# Fitting a minibinder to phosphopantetheine adenylyltransferase

An exposed strand beside a helix poses two chemical problems at once. The strand's backbone has polar groups that need partners if water is displaced, while the greasy side chains around it form an uneven surface fringed with charges. Phosphopantetheine adenylyltransferase presents such a site to the 78-residue minibinder followed here.

The target sequence: MIAIYPGSFDPITLGHLDIIERGSGLFEQIIVAVLCNPSKQPLFSVEKRLEQIRHCTQHLTNVTVDSFNGLTVDYAKQKQATVLLRGLRVLSDFEKELQMAHTNQTLWDGVETVFLATAKEYSFLSSSIVKEIAKFGGSVDHLVPPSILADICSSYPSP

The starting binder: DEDKPFPPKVPVLTATNVGDPDDDDGILIIFRRPPEKGPLSKREHKKIYAEDRPKLSPSQKPLYDELFAFFLRFAESQ

All structures and binding outcomes here are computed predictions, not measurements. Each step makes one or more swaps in the current lead, the best design so far, beginning with the starting binder.

1. Suppose someone swaps in I29V: is that an upgrade for binding? No, the prediction is more of a wash. On the binder's second strand, I29 makes a backbone hydrogen bond with target F115 and rests against it. Valine keeps both contacts, so the extra carbon of isoleucine seems to matter little. The current lead keeps I29.

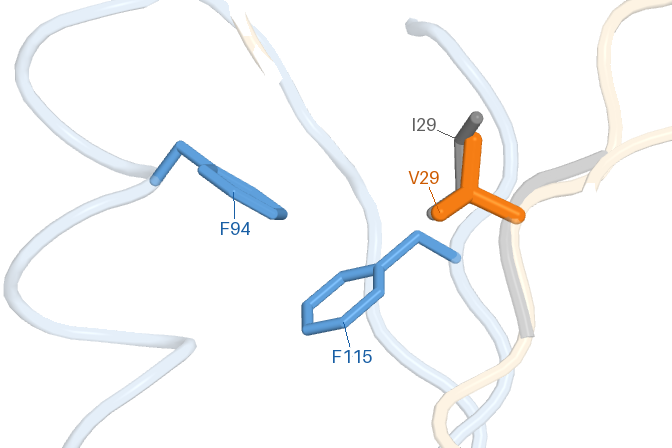
I29V beside target F94 and F115, with the old side chain gray, the new one orange and target residues blue. Throughout, dashed lines are the polar contacts of just the one model drawn; the text counts only contacts that most of the models share.

2. If F70I is the only difference from the current lead, does binding stay the same? No, it is predicted to increase. F70, on the binder's second helix, lies against target L91 and F94. Isoleucine touches both and adds target E95, while binder F74 gains contact with target Q99. The smaller, branched side chain may let the helices sit together more comfortably. F70I is carried forward.

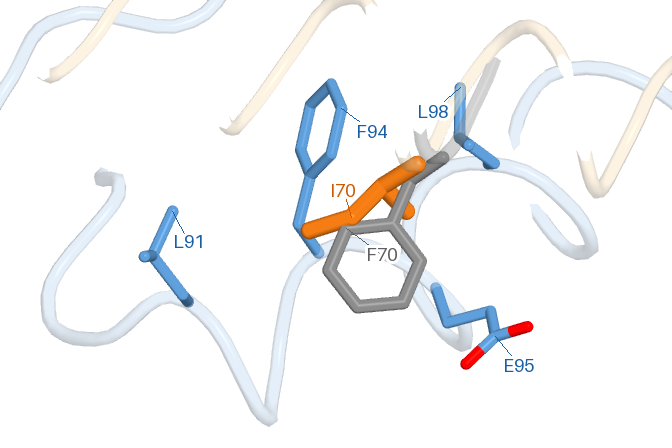
F70I with target L91, F94, E95 and L98.

3. Does F31R help or hurt the interaction? It hurts badly in the model. Binder F31 nestles among target F94, L98, A101 and F115, and its backbone pairs with target T113. Arginine instead forms a salt bridge with target E112 and touches V114, and the binder shifts. The likely cost is taking a hydrophobic side chain out of a patch poorly suited to a charge. F31 stays.

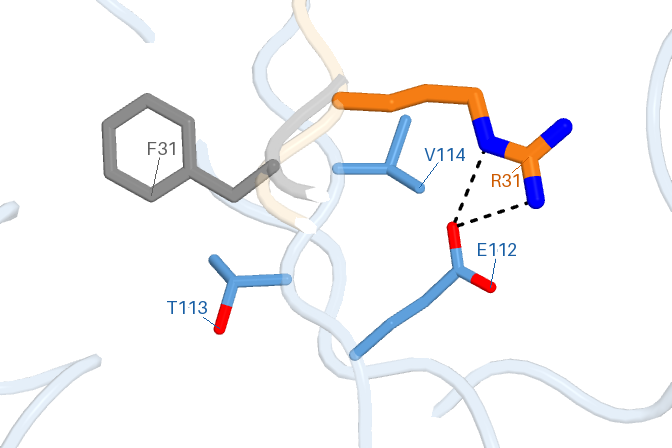
F31R with target E112, T113 and V114, the old binder laid onto the new pose.

4. Do I29E and E66K together leave the target bound more firmly? No, far less firmly, by prediction. In the current lead, I29 pairs with target F115 and the helix residue E66 leans on target L91. The variant cannot be placed reliably, so its contacts are unknown. A charge against F115 could be costly, but the effects of the two swaps cannot be separated. Both are dropped.

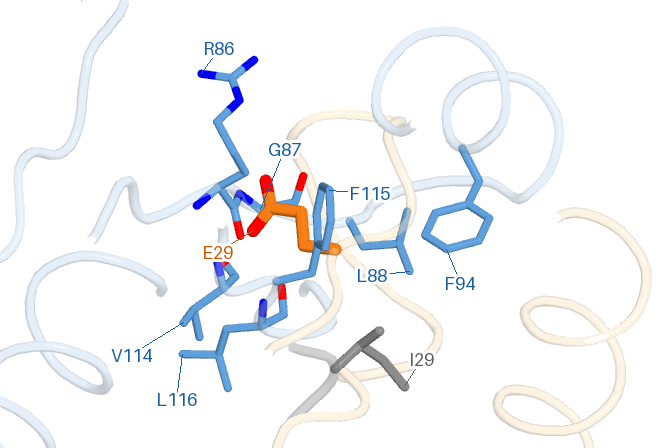
I29E near target L88, F94, V114, F115 and L116, the variant laid onto the earlier design's pose.

5. Which binds more tightly, the R33F variant or the current lead? The current lead is expected to, and it stays. At the end of the binder's second strand, R33 hydrogen bonds to the backbone of target D109 and G110 and also contacts E112. Phenylalanine trades these for contact with target Q105, and binder Q78 loses its hydrogen bond to target H102. A nonpolar ring probably has little to offer this polar loop.

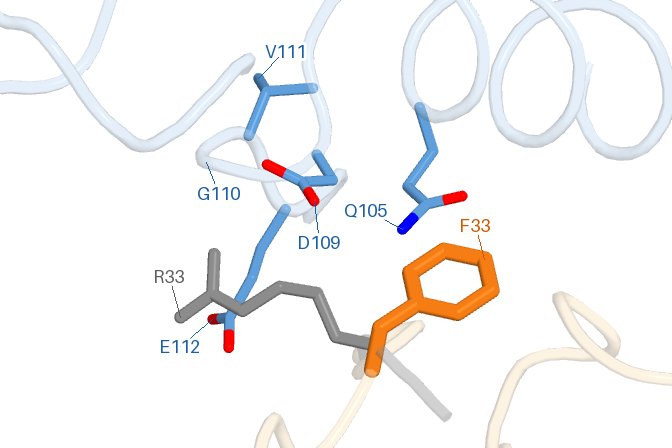
R33F with target Q105, D109, G110 and E112.

6. Would swapping in I27L be an upgrade? No, predicted binding hardly moves. Either side chain at this strand position only grazes target F115, L116 and A117, so moving the branch point presumably has little to act on. I27 remains.

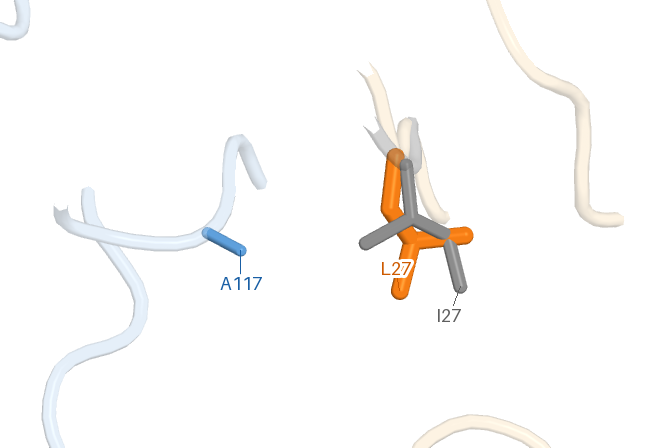
I27L beside target A117.

7. With L28W as the only change, does binding hold steady? No, it is predicted to decrease. From the binder's strand, L28 sits against target V114 and L116. Tryptophan keeps both and also reaches target F27, so the contacts alone do not explain the loss. The large ring may simply fit awkwardly, and the swap is discarded.

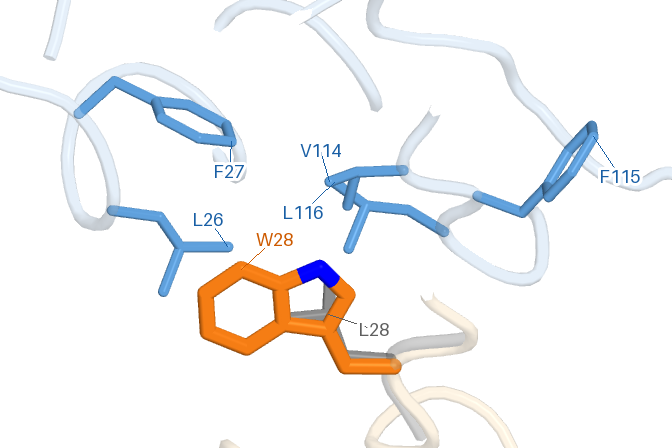
L28W with target L26, F27, V114 and L116.

8. Would L28K help or hurt? It hurts the modelled interaction. Lysine keeps leucine's contact with target V114 but loses L116, and the hydrogen bond from binder Q78 to target H102 disappears. Together with step 7, this suggests that the spot suits a medium-sized nonpolar side chain. L28 is retained.

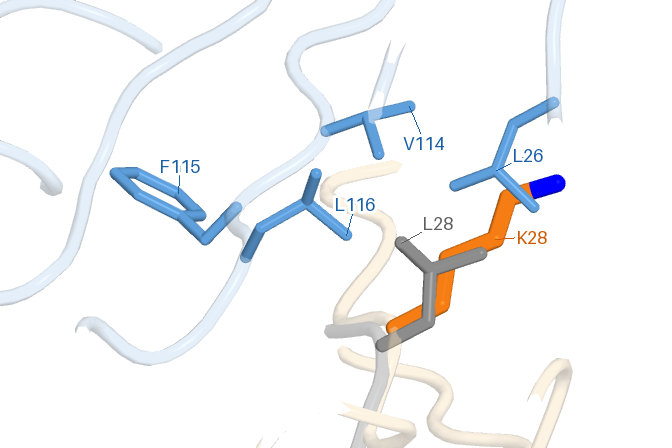
L28K with target L26, V114, F115 and L116.

9. Is the target held more firmly with D24Q and Q78Y? No, about as firmly, the model says. In a binder loop, D24 forms a salt bridge with target K120, which glutamine merely brushes. At the binder's tip, tyrosine keeps the hydrogen bond of Q78 to target H102 and adds packing against it. A loss and a gain may cancel, or neither may matter much. Neither swap is kept.

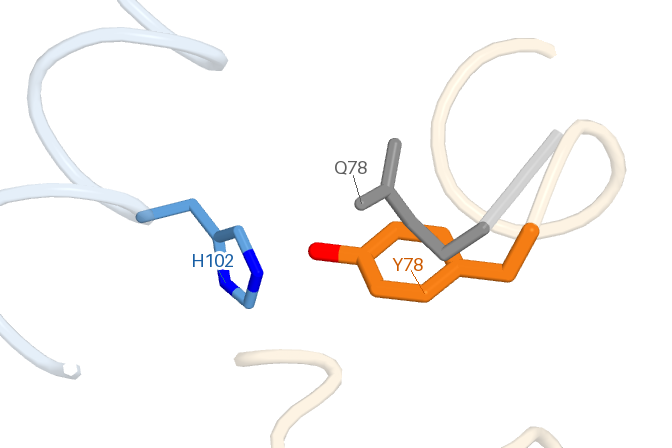
Q78Y beside target H102.

10. Compare a variant carrying L67W and I70S with the current lead: which binds more tightly? The prediction favors the current lead. Both binder helix positions cover target L91 and F94 beforehand. Tryptophan leaves L91 and reaches target E97 and F115, while serine retains only F94. Binder E66 also loses target L91, so uncovering that leucine may be the cost, though neither swap can be blamed alone. Both are set aside.

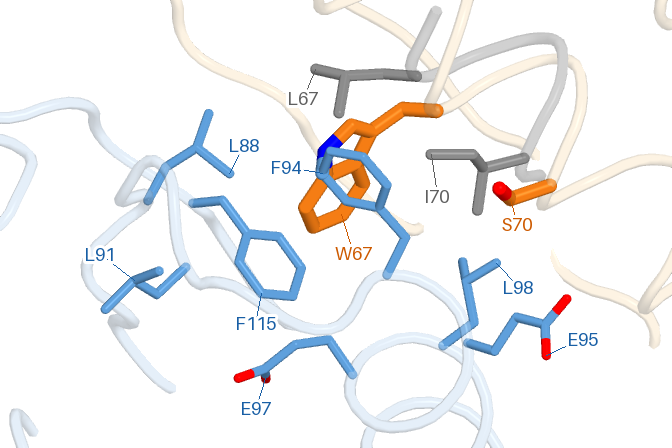
L67W and I70S with target L88, L91, F94, E95, E97 and F115.

11. Suppose F74A goes in: is that an upgrade? Yes, a predicted upgrade. On the binder's second helix, F74 touches target L98, Q99 and H102, whereas alanine touches only E95. A binder loop picks up contacts in that area: P11 meets target L98 and H102, and the backbone of P8 hydrogen bonds to the same histidine. Removing the ring may make room for this loop. F74A joins the current lead.

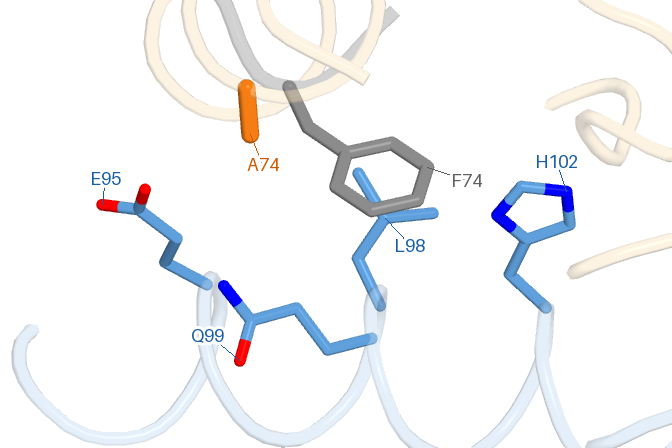
F74A with target E95, L98, Q99 and H102.

12. If V18L is the sole difference, is binding unchanged? No, computed binding weakens. On the binder's first strand, valine and leucine both touch target L26. Elsewhere, binder P11 loses target H102 and binder R33 gains a hydrogen bond to target G110. The longer side chain may nudge the binder, but the contacts give no clear cause. V18 stays.

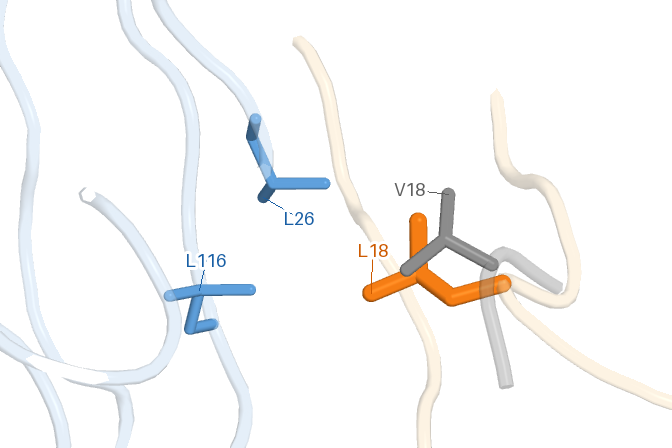
V18L with target L26 and L116.

13. Do I27L and L67F together help or hurt? They are predicted to hurt a great deal. Binder L27 gains a backbone hydrogen bond with target A117, and F67 meets target L88, L91 and F94 just as leucine does. However, binder P8 and P11 let go of target H102, and binder I29 loses target F94. Since I27L is neutral in step 6, the bulkier ring is the likelier culprit, although that step uses an earlier lead. Neither swap survives.

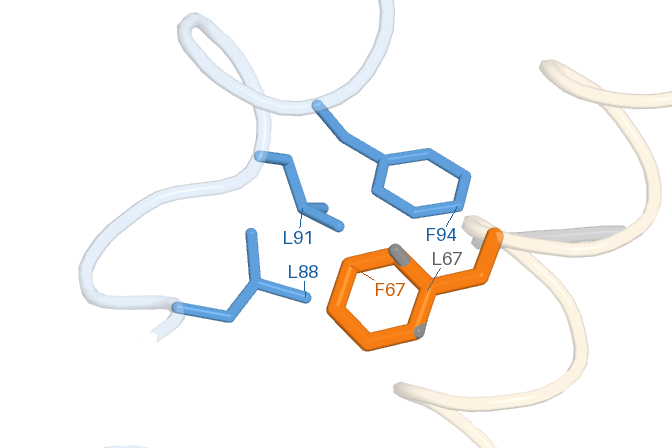
L67F with target L88, L91 and F94.

14. Does pairing F31R with R32V leave the target bound more firmly? Yes, more firmly in the prediction, and both swaps enter the current lead. The binder's strand slides along the target by one residue. V32 takes over much of the role of F31, touching target L98, A101 and F115 and pairing with the backbone of T113. R31 inherits the salt bridge from binder R32 to target E112. Unlike in step 3, a nonpolar neighbor is available to fill the vacated patch, which may explain the different result.

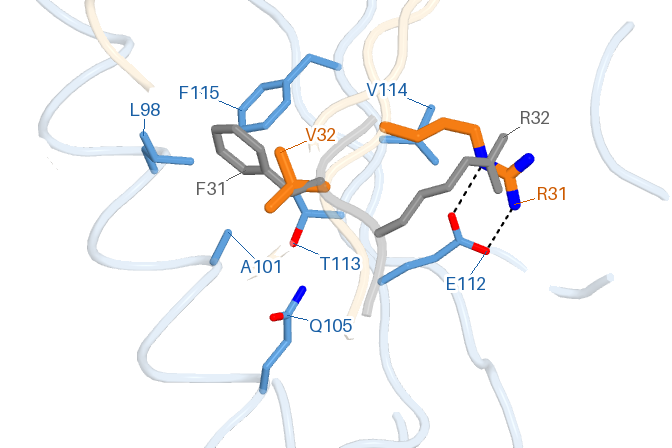
F31R and R32V with target L98, A101, Q105, E112, T113 and F115.

15. Between the I30M variant and the current lead, which binds more tightly? The current lead does, according to the model. In the shifted strand, I30 is the binder residue that pairs with target F115 and rests against it. Methionine keeps the backbone bond but lies against target F94 instead. A side chain that branches near the backbone may suit this strand position better than a long, flexible one. I30 is kept.

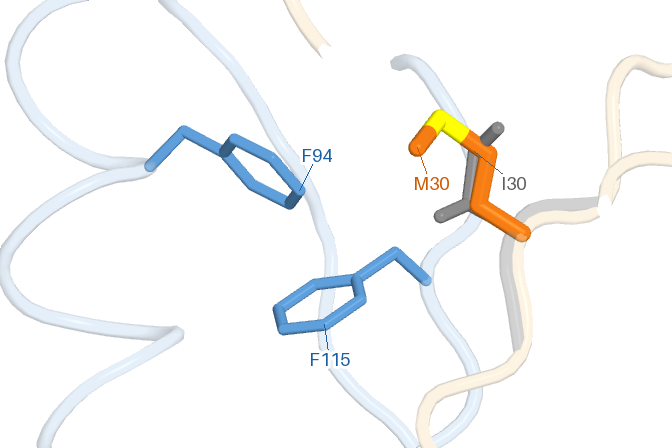
I30M with target F94 and F115.

16. Would P54A be an upgrade for binding? No, it is computed to be a wash. Neither residue at this position on the binder's first helix makes lasting contact with the target. Binder R33 gains a salt bridge with target E112, to no evident benefit. P54 remains.

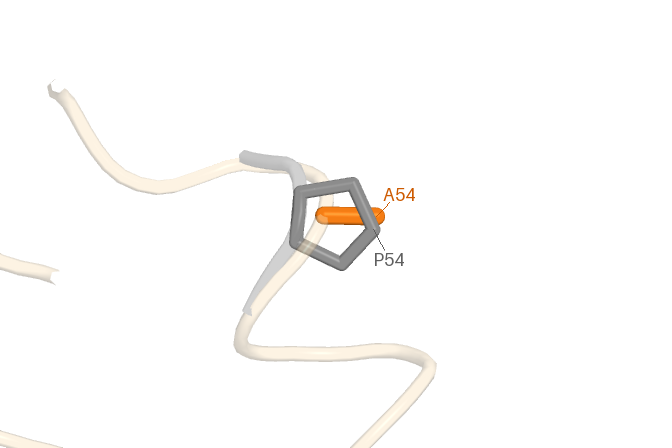
P54A, with no target residue close enough to be drawn.

17. If L67W comes alone, does binding remain the same? No, it is expected to fall. Leucine touches target L88, L91 and F94, and tryptophan exchanges L91 for target F115. The same exchange appears in step 10, and here it occurs without I70S. With step 13, this suggests that aromatic rings fit this spot less well than leucine. L67 stays.

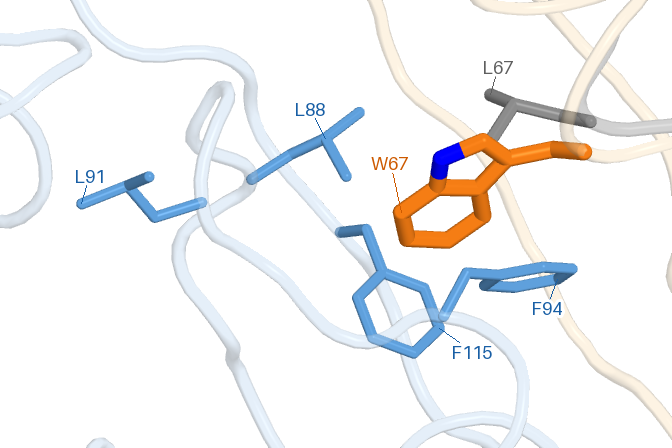
L67W with target L88, L91, F94 and F115.

18. Does R31V help or hurt? Neither, really, in the prediction. The salt bridge from binder R31 to target E112 gives way to packing against target E112 and V114. Either that packing compensates or the charge pair contributes little. The current lead keeps R31.

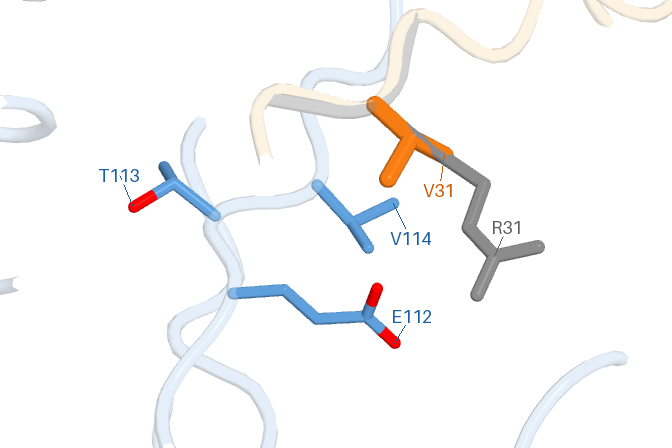
R31V with target E112, T113 and V114.

19. Does R31A leave the target held more firmly? No, predicted binding is about as firm. Alanine gives up the salt bridge and only skims target E112, T113 and V114. Binder R33 forms its own bridge to target E112, which may cover the loss. As in step 18, arginine seems dispensable here, but the current lead is unchanged.

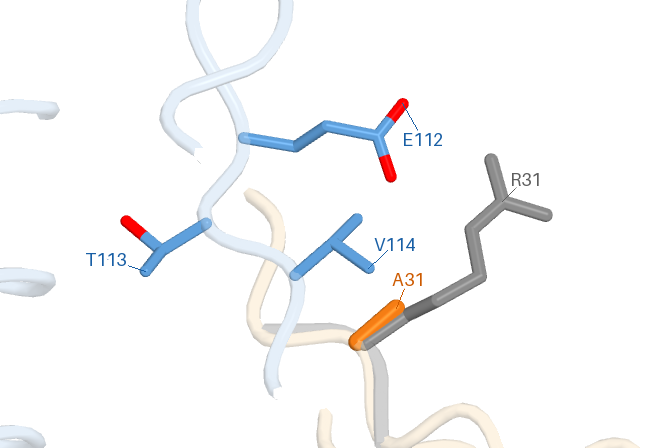
R31A with target E112, T113 and V114.

The best design overall comes from step 14 and carries F31R, R32V, F70I and F74A. It is predicted to bind far better than the start, and its interface is modelled with confidence.

Its sequence: DEDKPFPPKVPVLTATNVGDPDDDDGILIIRVRPPEKGPLSKREHKKIYAEDRPKLSPSQKPLYDELFAIFLRAAESQ

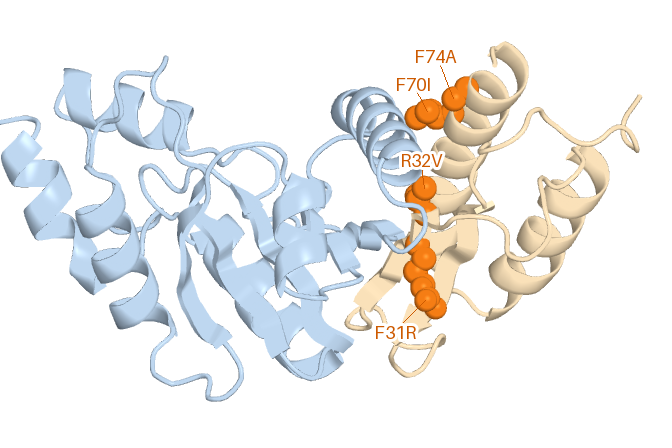
The whole final complex, with the target pale blue, the binder pale orange and the side chains that differ from the start as orange spheres.

What does this target want from a binder? The predictions favor a strand that pairs with the backbone of target T113 and F115 and lays nonpolar side chains on either side. In the final binder, I30 rests on target F115, V32 fills the patch formed by target L98, A101 and F115, and I29 covers target L26 and L116. Branched hydrophobic residues suit these roles, which can pass to a neighbor when the strand slides. Binder position 31, once it faces target E112, accepts arginine, valine or alanine about equally.

On the binder's second helix, the predictions favor leucine at 67 and isoleucine at 70 against target L91 and F94. They also favor a small residue at 74, with the binder's loop around P11 lying against target H102.

They disfavor aromatic bulk at these helix positions, a charged or oversized side chain facing target L116, and any swap that leaves the patch around target A101 without a hydrophobic partner. Where the binder meets the target's D109 and G110 loop, arginine fares better than phenylalanine. Across this site, predicted binding seems to depend more on how well a side chain fits than on how many neighbors it touches.